# Nanobody design against a DUF1857 family protein from Pseudomonadota

Target sequence: MKKRTAIPVNPEGEPRLTRAQAWKGLELKARDACLFLVPGLCTRCEVVEESATHLVREATIRGYDLREIVTLEPESKVAFFQAAGPRKGVTVNELFEDEEGALQLCFYSMPCAT

Starting nanobody, numbered sequentially along the chain: EVQLLESGGGLVQAGDSLRLSCAASGRSLSNYNVGWFRQAPGKEREFVAAIDALSGSTYYADSVKGRFTISRDNAKNTVYLQMNSLKPEDTAIYYCAATPPLFGFSLRDQDDYTYWGQGTQVTVSS

Co-folded model of the target and the binder:
Amino acid sequence: MKKRTAIPVNPEGEPRLTRAQAWKGLELKARDACLFLVPGLCTRCEVVEESATHLVREATIRGYDLREIVTLEPESKVAFFQAAGPRKGVTVNELFEDEEGALQLCFYSMPCAT
Amino acid sequence: EVQLLESGGGLVQAGDSLRLSCAASGRSLSNYNVGWFRQAPGKEREFVAAIDALSGSTYYADSVKGRFTISRDNAKNTVYLQMNSLKPEDTAIYYCAATPPLFGFSLRDQDDYTYWGQGTQVTVSS
């Protein structure tokens, strides 16, 4: 098991997002990292290739030029692999429902088999 | 980044209506959560209203429910606060704020908003 962190999508007293609406948020993040990062931390993020199941994006984050292959499983998970950049392995953002049926967002990493 | 500019404030009588505008430049507000906050003299800034970017749902402080309406016009890159049945207690500087639709954060918590306007004064006399 890789290290995981989970947060509630719908914390108490907040808007009640459906899984589809939460997925729209993950799609925005997959397409434009700069939208979600501290101003100035990300200076460029462009989708340069796209298909039904993945996209390739190029970004400049903390001064590093990155090329990431992003795999999309609708309403379930987004996986990020840096084809060019300093990070090894795969980072995953995954939507799931806990035992009470409450929607959660989990972040975790997996090493590459290379 | 996004720059926010509020307008539409002024001096009105109790019972009047007023519409505030929050115009954005730099980036489109269509993908941002937008909130209105206000600060009365000698008081802490408090939540007024918000609109969620992902769901379109609107949220209001109890003190303004039924009187205030937040709305979004993406074509004008502007968010509005329609304030009806104004009371002297509504006197404050009104601030517009925006933040990306992050999970685990509160639309009601001013510390979770990234971008802020300079504010517009609303004064309601009795």

All structures and binding effects here are computed, not measured, and may be mistaken.

## CDR3 and the edge of CDR2

Step 1, Y59F+P100G+F103M+R108G, came out far behind the starting design in the prediction. Binder Tyr59 had rested on target Pro15, Pro100 on Leu35 and Phe36, and Phe103 on Leu17, Ala22 and Leu105, while Arg108 hydrogen-bonded to the Gly13 backbone. The variant could not be placed reliably; two new glycines may have loosened CDR3.

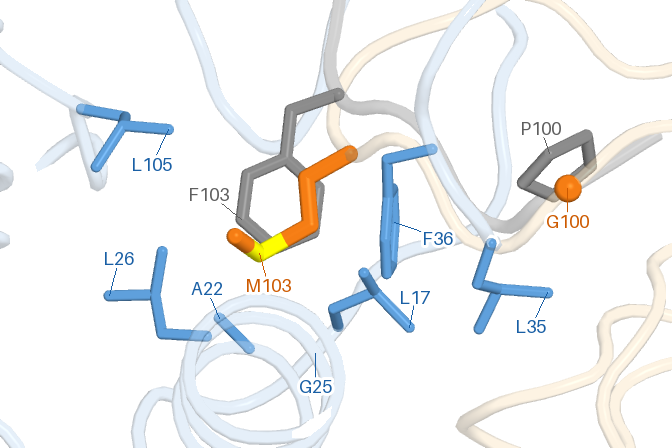
F103M and P100G, overlaid on the earlier pose near target Leu17, Leu35 and Phe36, with old side chains gray, new ones orange and target residues blue. Here and below, any dashes link polar atoms that lie close in one sampled model; some don't hold up in repeat predictions, and the text doesn't count them.

In step 2, D112G was far more likely to bind, by the model, and became the incumbent. Neither residue held a stable contact, so the effect was probably indirect, through loop shape or the lost charge. Binder Gly104 gained a backbone hydrogen bond with target Val9 and Ser55 met Gln21, while Leu107 left Glu14 and Pro15, and Thr114 left Pro39.

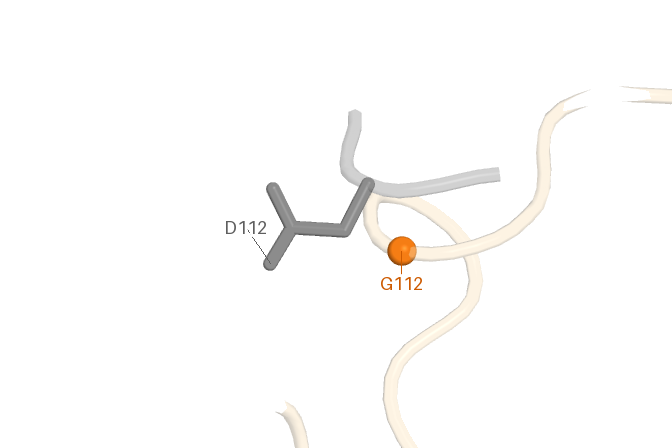
D112G, with no target residue near enough to draw.

Step 3, Y59M, fell behind in the prediction. The methionine reached target Glu14 and Pro15, where the incumbent's tyrosine had no lasting contact. However, the binder's new Gly104 bond and Ser55 contact disappeared, which may have outweighed that gain.

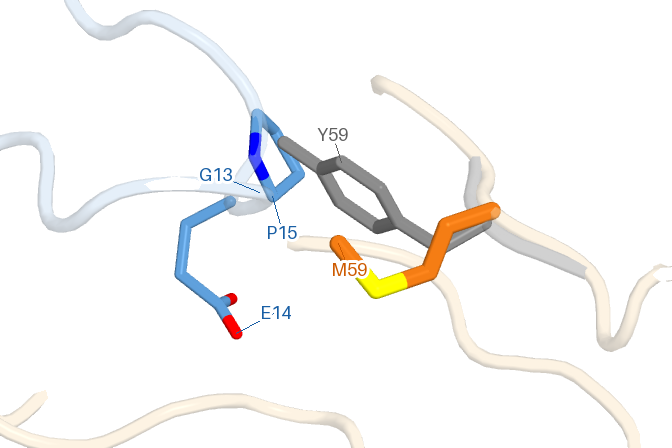
Y59M beside target Glu14 and Pro15, with the old binder overlaid on the new pose.

## CDR1, CDR2 and the target's helices

With R27G+S55Y+Y59P+Y115A, step 4 was far less likely to bind, by the model. The swaps removed the arginine that salt-bridged to target Asp32, added bulk beside Gln21, and trimmed the ring lying against Pro39. No dependable pose emerged, and no single swap could be blamed.

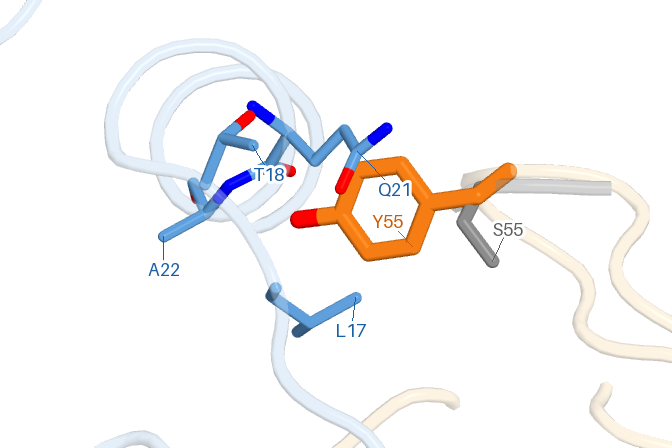
S55Y near target Leu17 and Gln21, overlaid on the earlier pose.

Step 5 tried Y32F+L54R+S55G+S106Y and landed far behind in the prediction. Binder Tyr32 had touched target Leu35, Leu54 had sat against Leu17, Lys24 and Gly25, and Ser106 had hydrogen-bonded to Glu14. The variant's placement was uncertain, but arginine beside a lysine in a largely nonpolar spot was a plausible liability.

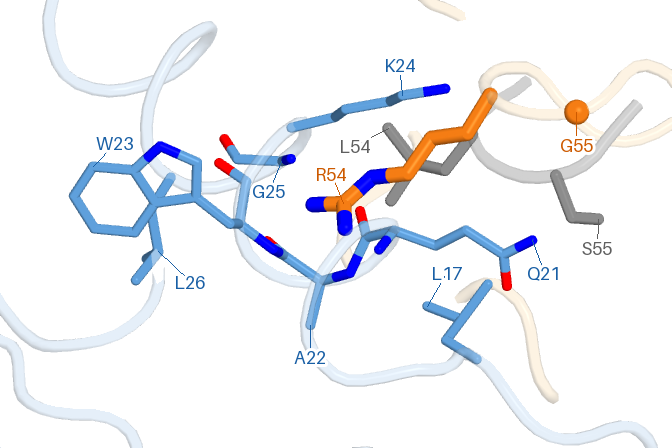
L54R and S55G near target Leu17, Gln21 and Lys24, overlaid on the earlier pose.

## CDR3 from tip to base

F103L, in step 6, finished about level in the prediction and was not kept. The leucine retained target Ala22 and Leu105 and exchanged Val9 and Leu17 for Leu26. This hydrophobic patch apparently did not require a ring.

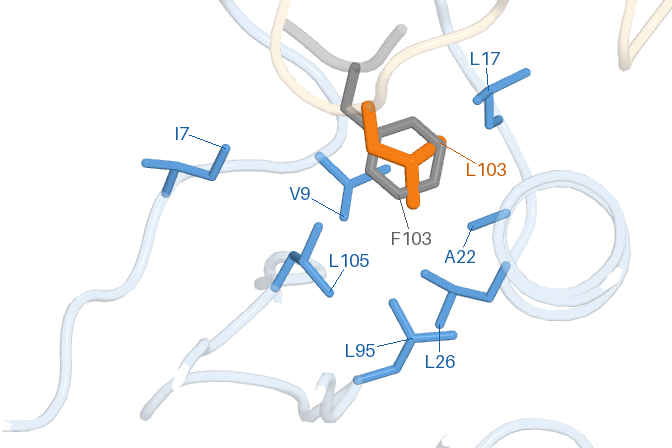
F103L among target Val9, Leu17, Ala22, Leu26 and Leu105.

Step 7, D52N+T99R+S106R+Y113L, came out ahead in the prediction and became the incumbent. The pose shifted, and binder Leu113 met target Leu37 and Val38, a nonpolar match the tyrosine had not made. Arg106 lay along Pro11 and Glu14, bonding to Glu14 through its backbone. Asn52, like the aspartate, only grazed Leu17, and position 99 still had no firm contact. Credit could not be divided among the swaps.

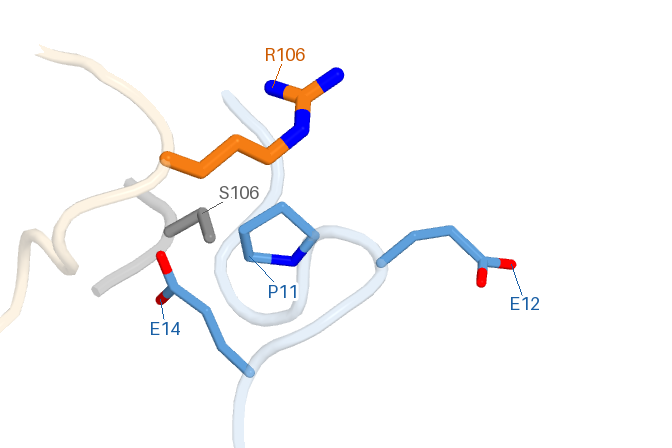
S106R beside target Pro11 and Glu14, with the old binder overlaid on the new pose.

The model rated step 8, Y32E+N52S+P100Q+G112N, less likely to bind. Binder Glu32 still touched target Leu35, but Gln100 lost it and kept only Phe36; positions 52 and 112 stayed marginal. Arg27 traded its Asp32 salt bridge for bonds to the target backbone. Polar side chains probably suited the Leu35–Phe36 patch poorly.

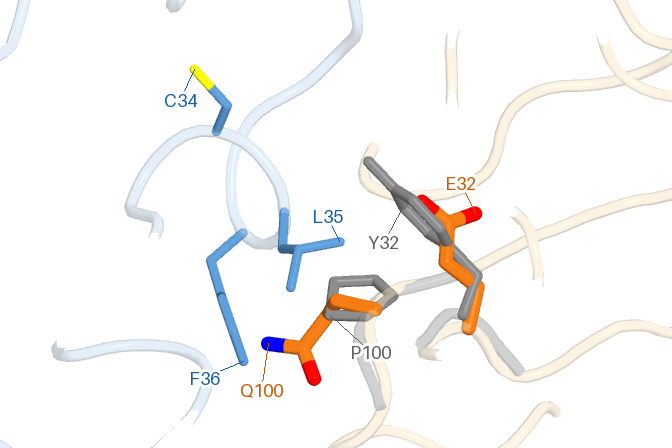
P100Q and Y32E near target Leu35 and Phe36.

For T114W in step 9, the prediction put the variant behind. Threonine and tryptophan both merely brushed target Pro39, so the contacts did not explain the loss.

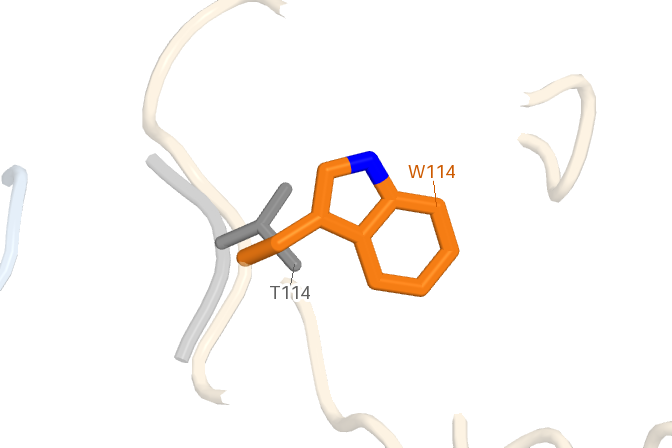
T114W, with no target residue within drawing range.

Step 10, S28N+R106S+R108P+D111W, was about as likely to bind as the incumbent, by the model, and was dropped. Binder Ser106 kept the arginine's contacts and added hydrogen bonds to target Glu14 and the Glu12 backbone. Trp111 reached Thr5 and Ile7, while positions 28 and 108 remained unengaged. Binder Leu102 lost Phe36, perhaps offsetting the gains.

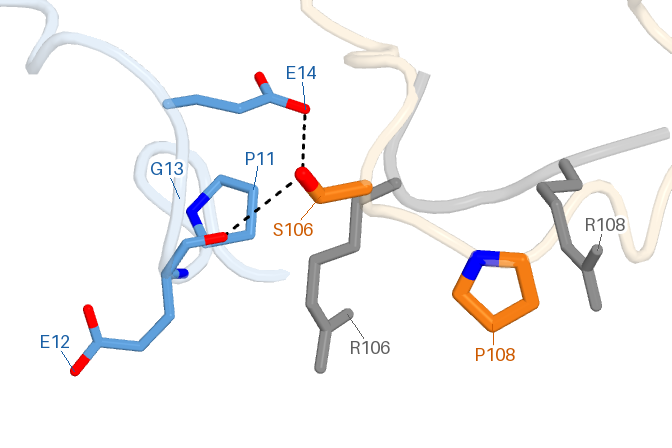
R106S and R108P by the target loop from Pro11 to Glu14.

## The Lys24 helix and the Pro39 loop

Step 11, L54F, came out far behind in the prediction. The ring kept target Lys24 and Gly25 but touched Leu28 instead of Leu17. A branched leucine seemingly fitted this stretch of helix better than a larger, flat side chain, though both are hydrophobic.

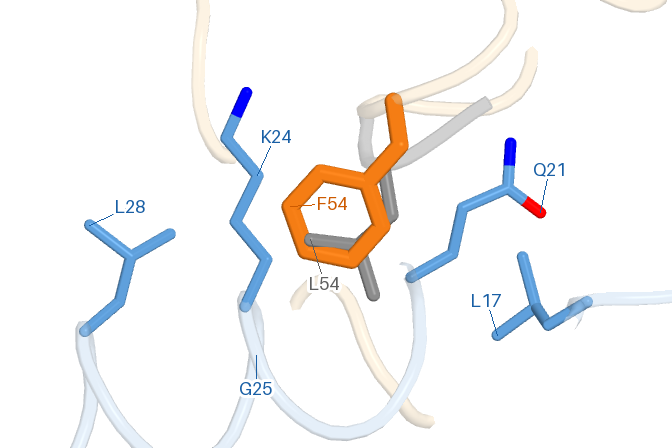
L54F among target Leu17, Lys24, Gly25 and Leu28.

In step 12, L113I left the prediction essentially unchanged, and the incumbent stayed. Isoleucine only skimmed target Val38 and Pro39, whereas leucine had leaned on Leu37 and Val38. That closer contact thus seemed dispensable.

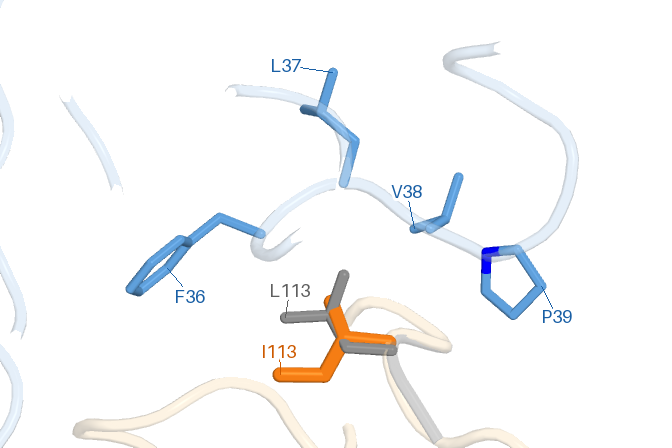
L113I beside target Leu37, Val38 and Pro39.

Y115M, step 13, drew level in the prediction and was not adopted. Methionine covered target Pro39 as tyrosine had, suggesting that nonpolar surface sufficed without a ring or hydroxyl.

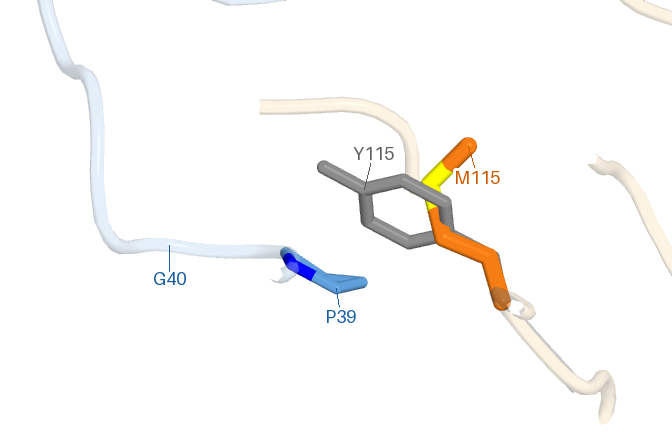
Y115M next to target Pro39 and Gly40.

## Around target Phe36 and Glu14

By the model, step 14's R27K+P101L+F105L+T114V was far less likely to bind. Binder Arg27 had paired with target Asp32, Pro101 had touched Phe36, and the Phe105 backbone had bonded to Glu14. No trustworthy pose was found. Losing the proline's rigidity may have altered CDR3, though that swap was never isolated.

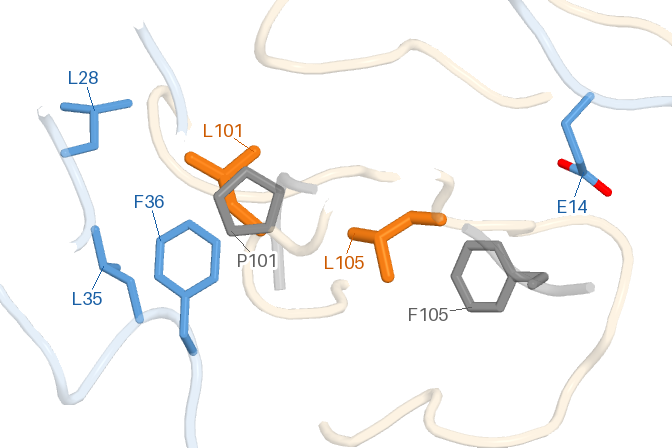
P101L and F105L near target Glu14, Leu35 and Phe36.

Step 15, R106T, tied with the incumbent in the prediction and was set aside. Threonine touched target Gly13 instead of Pro11, kept the backbone bond to Glu14 and added a side-chain bond to it. As in step 10, a positive charge looked unnecessary here.

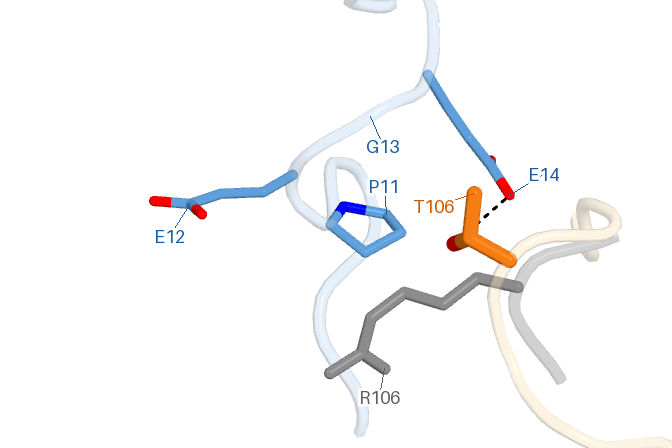
R106T near target Pro11, Gly13 and Glu14.

L102P put step 16 far behind in the prediction. Binder Leu102 had nestled among target Ala22, Gly25, Leu26 and Phe36, whereas proline touched only Leu105. The short ring probably left that hydrophobic pocket unfilled and may also have bent the loop.

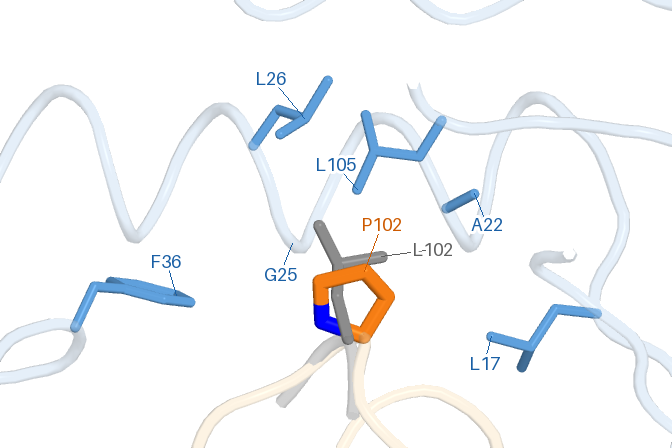
L102P among target Ala22, Leu26, Phe36 and Leu105.

Step 17 combined R27T+L102N+G112D+L113F and was far less likely to bind, by the model. In a shifted pose, binder Thr27 lost the salt bridge to target Asp32, polar Asn102 kept only Phe36, and Phe113 left Leu37 and Val38. Asp112 also undid step 2, so several causes were plausible.

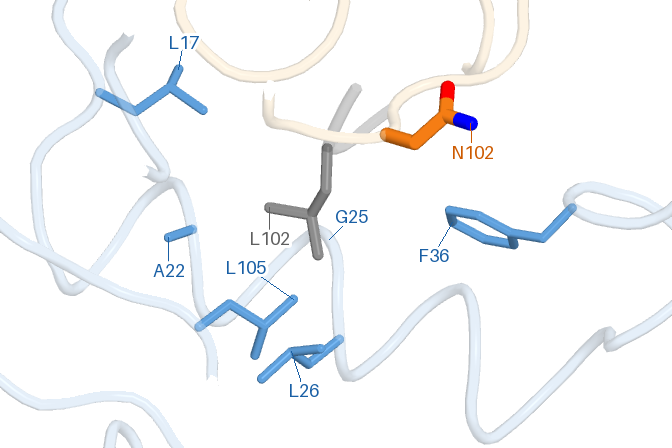
L102N near target Ala22, Leu26 and Phe36.

N31P+N52I+G104N+Y115P, step 18, trailed far behind in the prediction. Binder Pro31 kept target Leu35 but lost Leu28, and Pro115 came off Pro39. Ile52 reached Pro15 and Asn104 reached Leu17, yet Phe103 left Ile7 and Phe36. The swaps may have distorted the loops enough to spoil existing hydrophobic contacts.

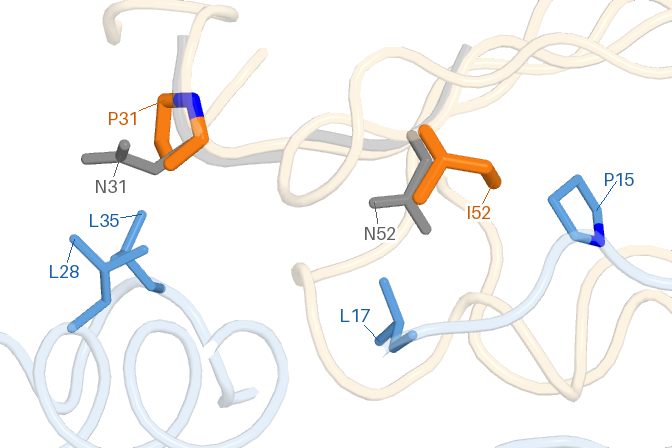
N31P and N52I near target Pro15, Leu17, Leu28 and Leu35.

Step 19, L107N, was neither ahead nor behind in the prediction, and the incumbent stood. The leucine had no persistent contact and the asparagine only grazed target Glu12, consistent with a peripheral position. New contacts from binder Arg108 to Pro8 and Pro11 brought no evident benefit.

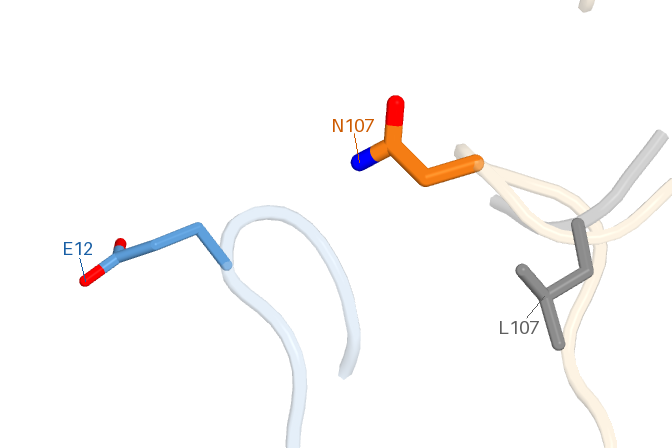
L107N near target Glu12.

## The whole interface

The best design was the step 7 incumbent, carrying D52N+T99R+S106R+D112G+Y113L. It had a confidently modelled interface and came out far ahead of the start in the prediction.

Final sequence: EVQLLESGGGLVQAGDSLRLSCAASGRSLSNYNVGWFRQAPGKEREFVAAINALSGSTYYADSVKGRFTISRDNAKNTVYLQMNSLKPEDTAIYYCAARPPLFGFRLRDQDGLTYWGQGTQVTVSS

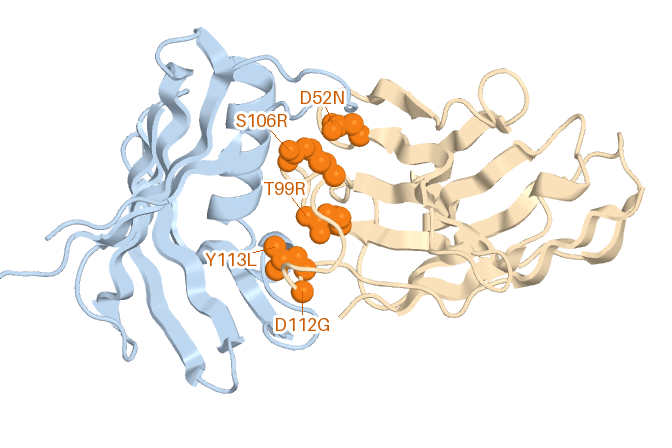
The final complex, with the target pale blue, the binder pale orange and side chains changed from the start as orange spheres.

The predictions favored a hydrophobic CDR3 tip, with binder Pro100, Pro101, Leu102 and Phe103 gathered around target Phe36, and leucine at 54 against the helix at Lys24 and Gly25. Single swaps gave the clearest support to Leu54, Leu102 and Gly112, the last probably acting indirectly. Binder Asn31 and Tyr32 covered target Leu35, and the Arg27 salt bridge to Asp32 completed that side, although none of these was tested alone.

Elsewhere the model allowed more freedom. Binder position 106 took arginine, serine or threonine while its backbone bonded to target Glu14. Position 113 took leucine or isoleucine, 115 took tyrosine or methionine, and 103 accepted leucine in the earlier pose.

The predictions argued against phenylalanine at binder position 54, proline at 102, aspartate at 112, methionine at 59 and tryptophan at 114. On weaker evidence from combined swaps, they also disfavored polar side chains facing the target's Leu35–Phe36 patch and replacing the CDR3 prolines.